Editing a nanobody against a bacterial dehydrogenase domain protein

Our target is a bacterial aspartate/homoserine dehydrogenase NAD-binding domain-containing protein.

The target sequence: MPNDLFRVAVVGAGETGTPLLRKLLAAPFVELLGVADLDAEAPGMRLASHRGVKTTTDFQELARLGEQLDVLIDVTGVPAVRESLRKAMQETGNHHTVIVHEMVVQLMLSLLNGELVRLKHDTQDY

The starting nanobody, numbered sequentially along its chain: QVQLQESGGGLVQAGGSLRLSCTTSGFTDSIRSISWFRQAPGEEREFVGAIHRRVNLTDYADSVKGRFTISRDNAKNTFYLQMNSLKTEDTAVYYCAANRGTGWRNPGLADYWGQGTQVTVSS

The predicted pose of the binder on its target:
Amino acid sequence: MPNDLFRVAVVGAGETGTPLLRKLLAAPFVELLGVADLDAEAPGMRLASHRGVKTTTDFQELARLGEQLDVLIDVTGVPAVRESLRKAMQETGNHHTVIVHEMVVQLMLSLLNGELVRLKHDTQDY
Amino acid sequence: QVQLQESGGGLVQAGGSLRLSCTTSGFTDSIRSISWFRQAPGEEREFVGAIHRRVNLTDYADSVKGRFTISRDNAKNTFYLQMNSLKTEDTAVYYCAANRGTGWRNPGLADYWGQGTQVTVSS
């Protein structure tokens, strides 16, 4: 039984989310179950689709995976998405899935690059 | 070291239904998902749908959503493609493929392939 995999989903696939997606797609210890963005043509959506990964414009489809999902990464920079994901975890009683905030992603990417990486504009666009 | 065998193909009238089977054997522990692809003469292989081996997750091409359903029977090591409301454009050789990786929609990333089974939909 394969027990050393992280089952991961990503919400947010604009230019700021794409570097993370490249890393996830390359990692043998990651099972990327899906990528969501409201814009089906976002750069990370095209990348995921090209690599044969499931994409969706409905991020709730990924949240509905429930405790089968280990890590849900939100790189949208949109407060409404963050709140919706938090509510989905509460309403389903999900005590397993870890939601990773965009600030954590920015910190980790900056550490790996050796300099500050800016993940997003403010919330006015993708 | 994984073997896949499709069965259930044949001739069916438009509007009809057909169920394909994909039986797996060998060293299947590393297989994460099973995909169905199809190939019409002169065309490239086209993704039809996939089912994850352990997670309750299916994925379908837009062209077949609502008409096709993928399921599995763990006791028989078998995966099924139920095709309803068939159209003449569904005519193709149908393949099952086993994936060790994440890119189950991409035929270039599939690790093991079956031999294929012909489906012909007549008007």
């Amino acid at each position: 039984m394969p027990n050393d995999l992280f089952r991961v989903a990503v919400v947010g696939a604009g230019e700021t989310g794409t570097p993370l997606l490249r890393k996830l797609l390359a990692a043998p210890f990651v099972e990327l179950l899906g990528v969501a963005d409201l814009d089906a043509e976002a750069p990370g959506m095209r990348l995921a689709s090209h690599r044969g990964v499931k994409t969706t414009t409905d991020f709730q489809e990924l949240a509905r995976l429930g405790e089968q999902l280990d890590v849900l990464i939100d790189v949208t920079g949109v407060p409404a998405v963050r709140e919706s994901l938090r509510k989905a975890m509460q309403e389903t009683g999900n005590h397993h899935t870890v939601i990773v905030h965009e600030m954590v992603v920015q910190l980790m990417l900056s550490l790996l690059n050796g300099e500050l990486v800016r993940l997003k504009h403010d919330t006015q666009d993708y | 070291q994984v073997q896949l065998q499709e069965s259930g193909g044949g001739l069916v009238q438009a509007g009809g239904s057909l169920r394909l089977s994909c039986t797996t054997s060998g060293f299947t522990d590393s297989i994460r998902s099973i995909s169905w692809f199809r190939q019409a003469p002169g065309e490239e292989r086209e993704f039809v749908g996939a089912i994850h081996r352990r997670v309750n997750l299916t994925d379908y091409a837009d062209s077949v959503k609502g008409r096709f359903t993928i399921s599995r029977d763990n006791a028989k090591n078998t995966f099924y493609l139920q095709m309803n409301s068939l159209k003449t454009e569904d005519t193709a050789v149908y393949y099952c493929a086993a994936n060790r990786g994440t890119g189950w929609r991409n035929p270039g990333l599939a690790d093991y392939w079956g031999q294929g089974t012909q489906v012909t939909v007549s008007s």

Every structure and every effect on binding here is a computer prediction, and none is measured.

1. We begin with R105F, in the binder's CDR3. Swapped into the starting sequence, our first working design, this edit severely impairs predicted binding. R105 lies against target G52, and the two residues share a backbone hydrogen bond. Phenylalanine could in principle make the same bond, but it replaces a flexible, charged side chain with a rigid ring, and the variant cannot be placed on the target with confidence. The side chain seems to matter even where the hydrogen bond belongs to the backbone. We keep R105.

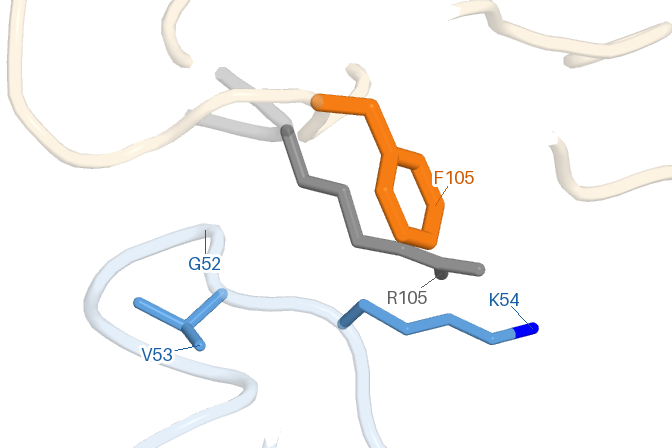
The binder edit R105F beside target G52, V53 and K54, with the old side chain in gray, the new one in orange and the target's residues in blue. The close-ups each come from a single predicted structure, whose polar contacts are dashed; a bond that most other predictions lack is treated as absent in the text.

2. In the D59Y variant, predicted recognition of the target is far poorer. D59, in CDR2, rests against target K54, which puts a small acid beside a positively charged lysine. Tyrosine removes the charge and adds bulk, and no reliable binding arrangement emerges. Either change could be responsible, so all we can do is hold on to D59.

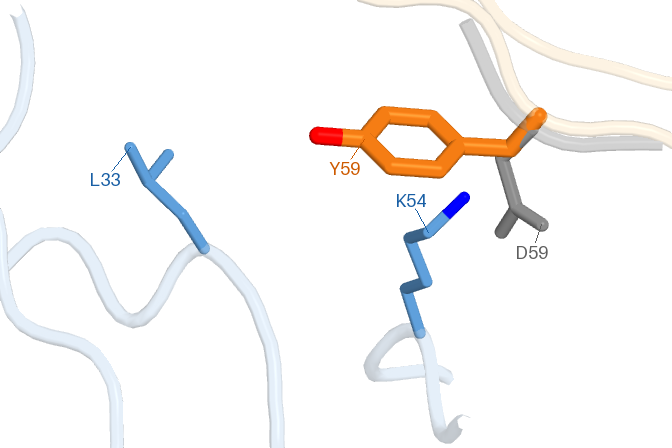
D59Y, overlaid on the earlier design's pose, with target L33 and K54.

3. R105L, when placed in the working design, shifts predicted binding sharply for the worse. Leucine is smaller than phenylalanine and is not aromatic, yet the contact with target G52 again gives way to an uncertain complex. So the ring is probably not the whole problem. Both replacements are hydrophobic, which suggests that this position benefits from arginine's charge, length or flexibility. R105 stays.

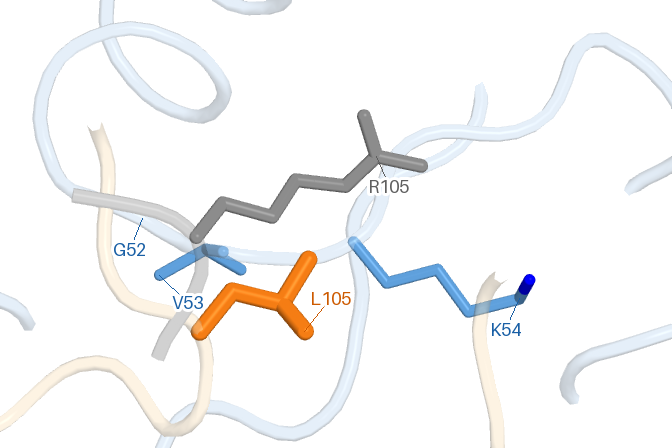
R105L with target G52, V53 and K54.

4. For variant T102M, the prediction is a gain in affinity. In CDR3, threonine touches target L32, whereas methionine spreads across E31, L32 and L33, where the target runs from a strand into a loop. A plausible reading is that a nonpolar side chain makes better use of this leucine-bearing surface. Elsewhere, binder N106 loses its hydrogen bond to the backbone of target H50, but the variant comes out ahead regardless. M102 joins the working design.

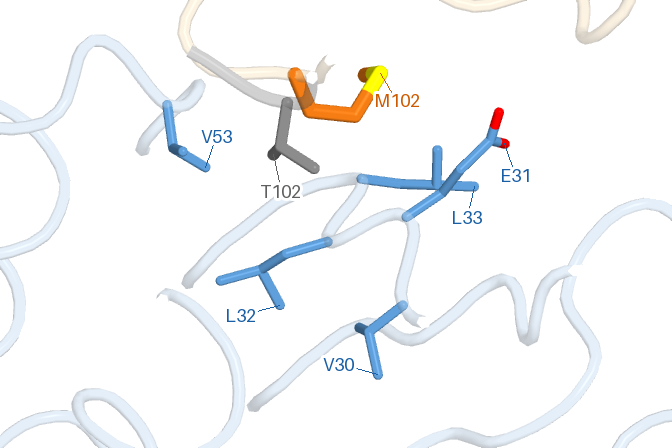
T102M with target V30, E31, L32, L33 and V53.

5. V55Q appears highly detrimental to modelled binding. V55, in CDR2, nestles against target R7 and Q68. Those polar neighbors might seem good company for a glutamine, but their side chains also have hydrocarbon stretches that a valine can lean on. With glutamine, the nanobody finds no convincing position on the target. The likely preference is for a compact hydrophobic residue, and we keep V55.

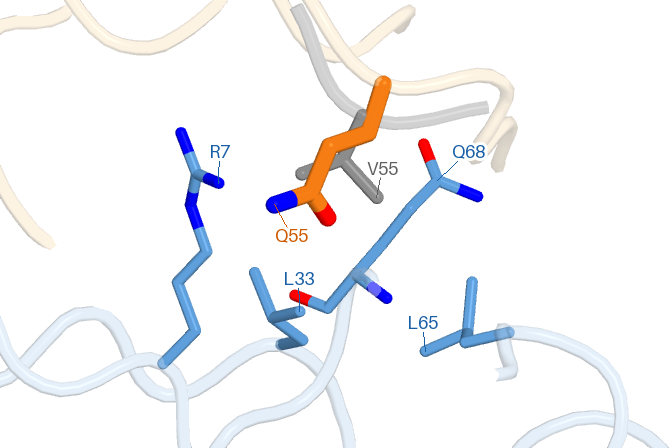
V55Q, overlaid on the earlier design's pose, with target R7, L33, L65 and Q68.

6. The thing to know about L57T is that it greatly weakens the predicted interaction. L57, also in CDR2, sits among target L33, K54 and L65, where the leucines and the lysine's carbon chain offer a largely hydrophobic surface. Threonine is shorter and carries a hydroxyl, so it probably cannot fill that space as well, although the modelled complex is too uncertain to show this. L57 remains.

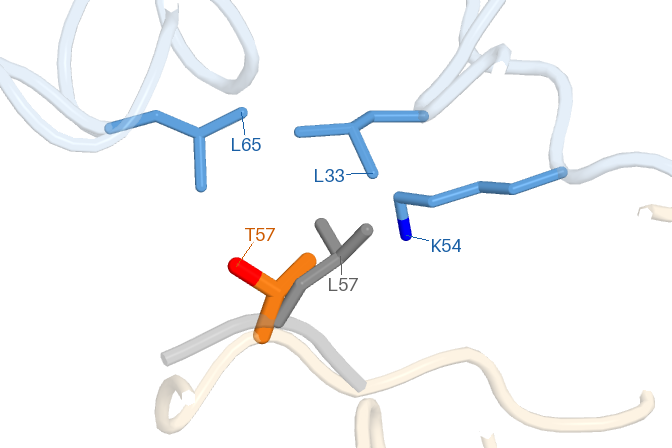
L57T, overlaid on the earlier design's pose, with target L33, K54 and L65.

7. Swapped into the working design, W104D badly impairs computed binding. This CDR3 tryptophan pairs its backbone with that of target G52 and leans on target K54. An aspartate might be expected to attract that lysine, but the variant has no well-defined fit. Presumably a small charged group cannot replace the broad indole ring, which may also steady the loop for backbone pairing. We retain W104.

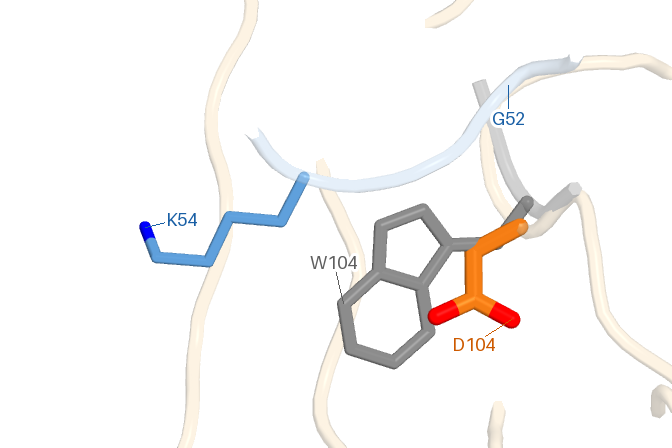
W104D with target G52 and K54.

8. In the D59W variant, recognition of the target is predicted to be much poorer. As with tyrosine, a large aromatic group replaces the acid beside target K54, and we get no trustworthy complex from which to read new contacts. The two results agree with a need for small size, negative charge or both, but they do not separate those properties. D59 stays in place.

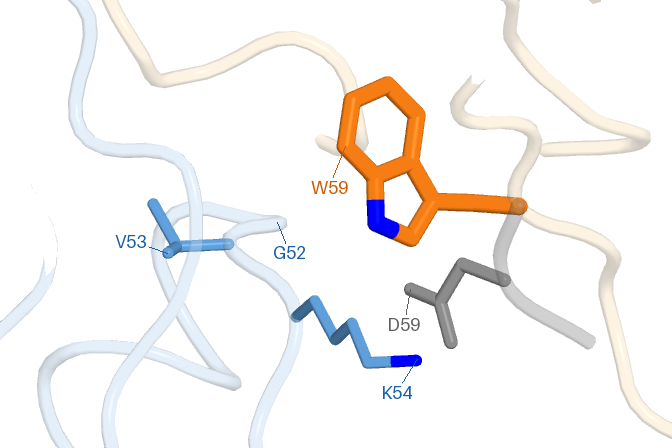
D59W with target G52, V53 and K54.

9. R32K, when placed in the working design, favorably shifts predicted binding. Going into this edit, R32 in CDR1 touches target L5 and E31 and forms a salt bridge with E31. Lysine keeps the positive charge and the same neighbors, but the salt bridge is no longer seen. The contacts therefore do not explain the improvement, and they warn us against judging a design by one attractive interaction. We carry K32 forward alongside M102.

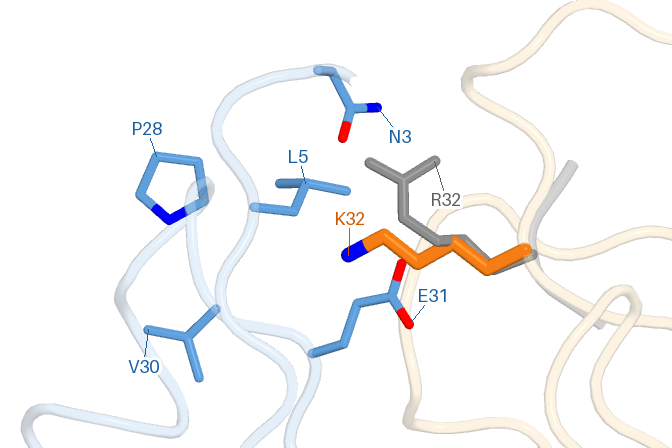
R32K with target N3, L5, P28, V30 and E31.

10. For variant M102T, the prediction is a loss of affinity. This edit restores the original threonine, now in the presence of K32. Threonine touches target E31 and L32 but gives up methionine's contact with L33. Binder W104 picks up contacts with target L33 and K54, evidently without making up the difference. The comparison now favors methionine in both directions, supporting the case for a nonpolar residue here, and the working design keeps M102.

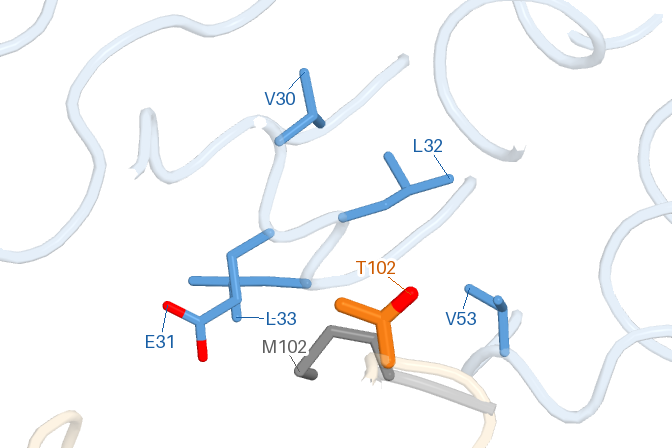
M102T with target V30, E31, L32, L33 and V53.

11. V55L+L57R appears strongly detrimental to predicted binding. The first edit lengthens the side chain facing target R7 and Q68 and moves its branch point. The second puts a positive charge where leucine meets target L33, L65 and the already positive K54. No dependable placement results. Chemistry makes the arginine the likelier culprit, but neither edit is tested alone, so we cannot assign the blame. Neither is carried forward.

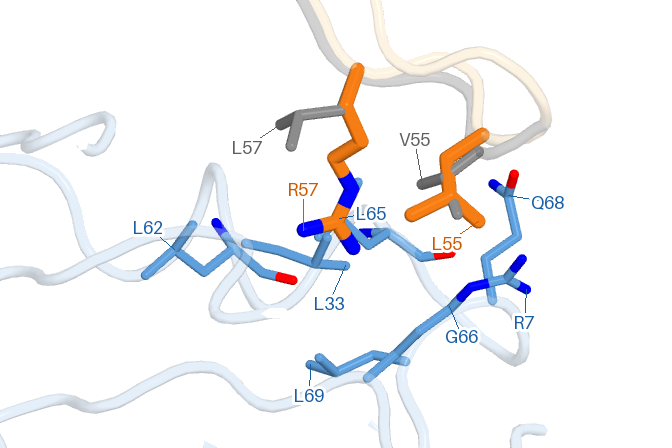
V55L+L57R, overlaid on the earlier design's pose, with target residues including R7, L33, L65 and Q68.

12. The thing to know about H52P is that it drastically weakens the modelled interaction. H52, in CDR2, makes a hydrogen bond to target E31. Proline has no hydrogen-bond donor to offer, and it restricts the backbone just ahead of binder V55 and L57. The variant's position on the target is unresolved, so a missing bond and a distorted loop are both possible explanations. We keep H52.

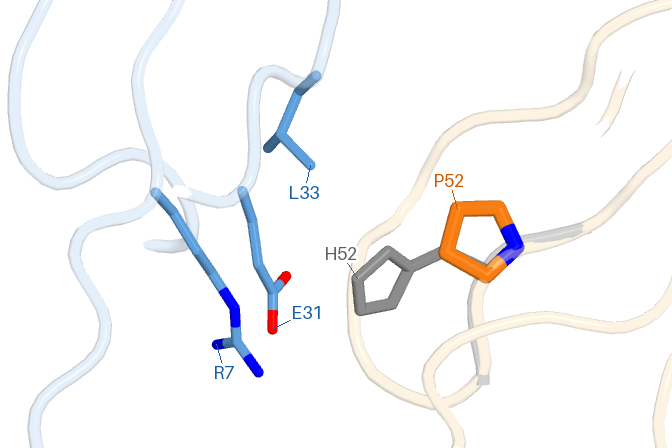
H52P, overlaid on the earlier design's pose, with target R7, E31 and L33.

13. Swapped into the working design, L57W+D59Y heavily impairs predicted binding. Binder L57 and D59 both touch target K54, and L57 also reaches L33 and L65. Putting large rings at both positions may crowd that surface, and it removes the acid as well. No credible complex is predicted. Since D59Y is very damaging alone in the starting design, we learn little about tryptophan at 57 itself. The working design is unchanged.

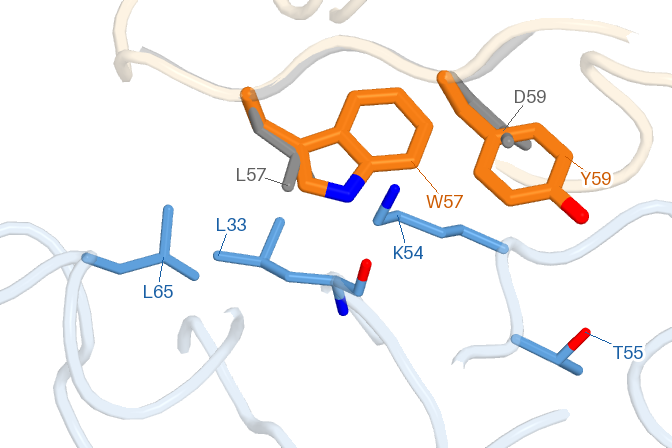
L57W+D59Y, overlaid on the earlier design's pose, with target L33, K54, T55 and L65.

14. In the V55I variant, predicted recognition of the target is intact, at about the same level. Isoleucine, like valine, is hydrophobic and branches close to the backbone. It preserves the contacts with target R7 and Q68 and extends to L33, though that extra reach brings no clear benefit. Set beside the glutamine result, this suggests that the site accepts slightly more bulk when the chemistry is conserved. The working design retains V55.

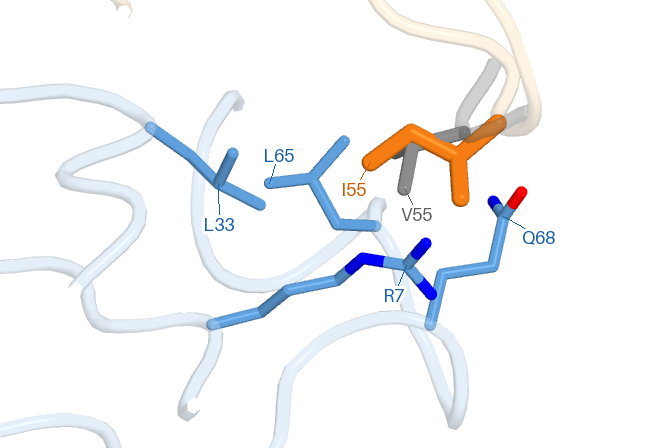
V55I with target R7, L33, L65 and Q68.

15. M102P+N106L, when placed in the working design, shifts predicted binding for the better. Proline keeps the contact with target L32 and trades E31 and L33 for V53, so position 102 still offers a nonpolar side chain to a nonpolar surface. N106 only grazes target H50 and G52, whereas leucine settles against R51 and G52. Elsewhere, binder H52 now presses against target E31, and binder W104 against target K54. Proline may stiffen CDR3 in a useful shape, and leucine may improve the fit further along, but the edits arrive together and neither can claim the credit. We keep both.

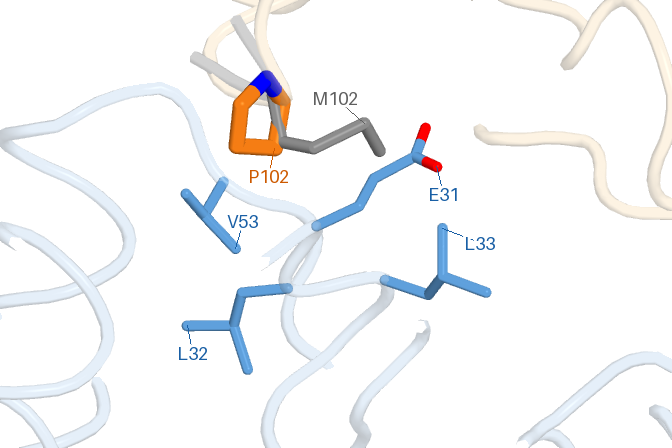
M102P with target E31, L32, L33 and V53.

That last variant is the best design overall, differing from the start by R32K+T102P+N106L. Its predicted binding is far better than that of the starting nanobody, and confidence in its modelled interface is moderate.

The final sequence: QVQLQESGGGLVQAGGSLRLSCTTSGFTDSIKSISWFRQAPGEEREFVGAIHRRVNLTDYADSVKGRFTISRDNAKNTFYLQMNSLKTEDTAVYYCAANRGPGWRLPGLADYWGQGTQVTVSS

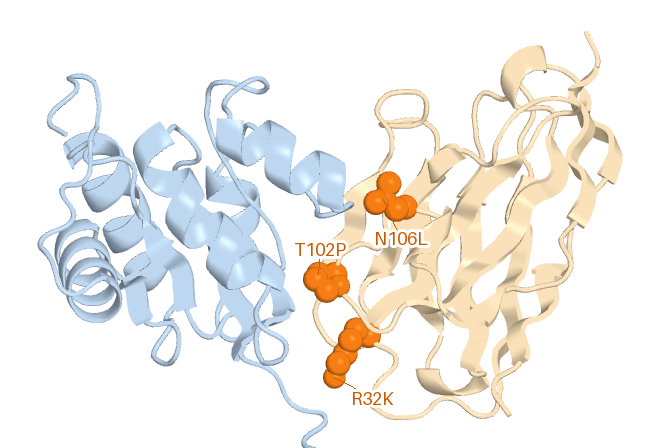
The whole final complex, with the target in pale blue, the binder in pale orange and the side chains that differ from the start as orange spheres.

So what does this target want from a binder? In CDR2, the predictions favor hydrophobic side chains of moderate size: valine or isoleucine at 55 against target R7, L33 and Q68, and leucine at 57 against target L33, K54 and L65. Polar partners flank them, with H52 hydrogen-bonded to target E31 and D59 forming a salt bridge with target K54 in the final model. Backbone hydrogen bonds also link binder R54 and N56 to target Q68, and binder T58 to target K54, though the side-chain preferences at those binder positions are untested.

In CDR3, the predictions favor keeping W104 and R105, whose backbones pair with target G52. They also favor a nonpolar residue at 102 over target L32, either methionine or, better still, proline accompanied by leucine at 106. In CDR1, they prefer lysine to arginine at 32, for reasons the contacts do not reveal.

The changes to avoid, on these predictions, are aromatic residues at 59, phenylalanine or leucine at 105, aspartate at 104, proline at 52, and polar replacements such as glutamine at 55 or threonine at 57.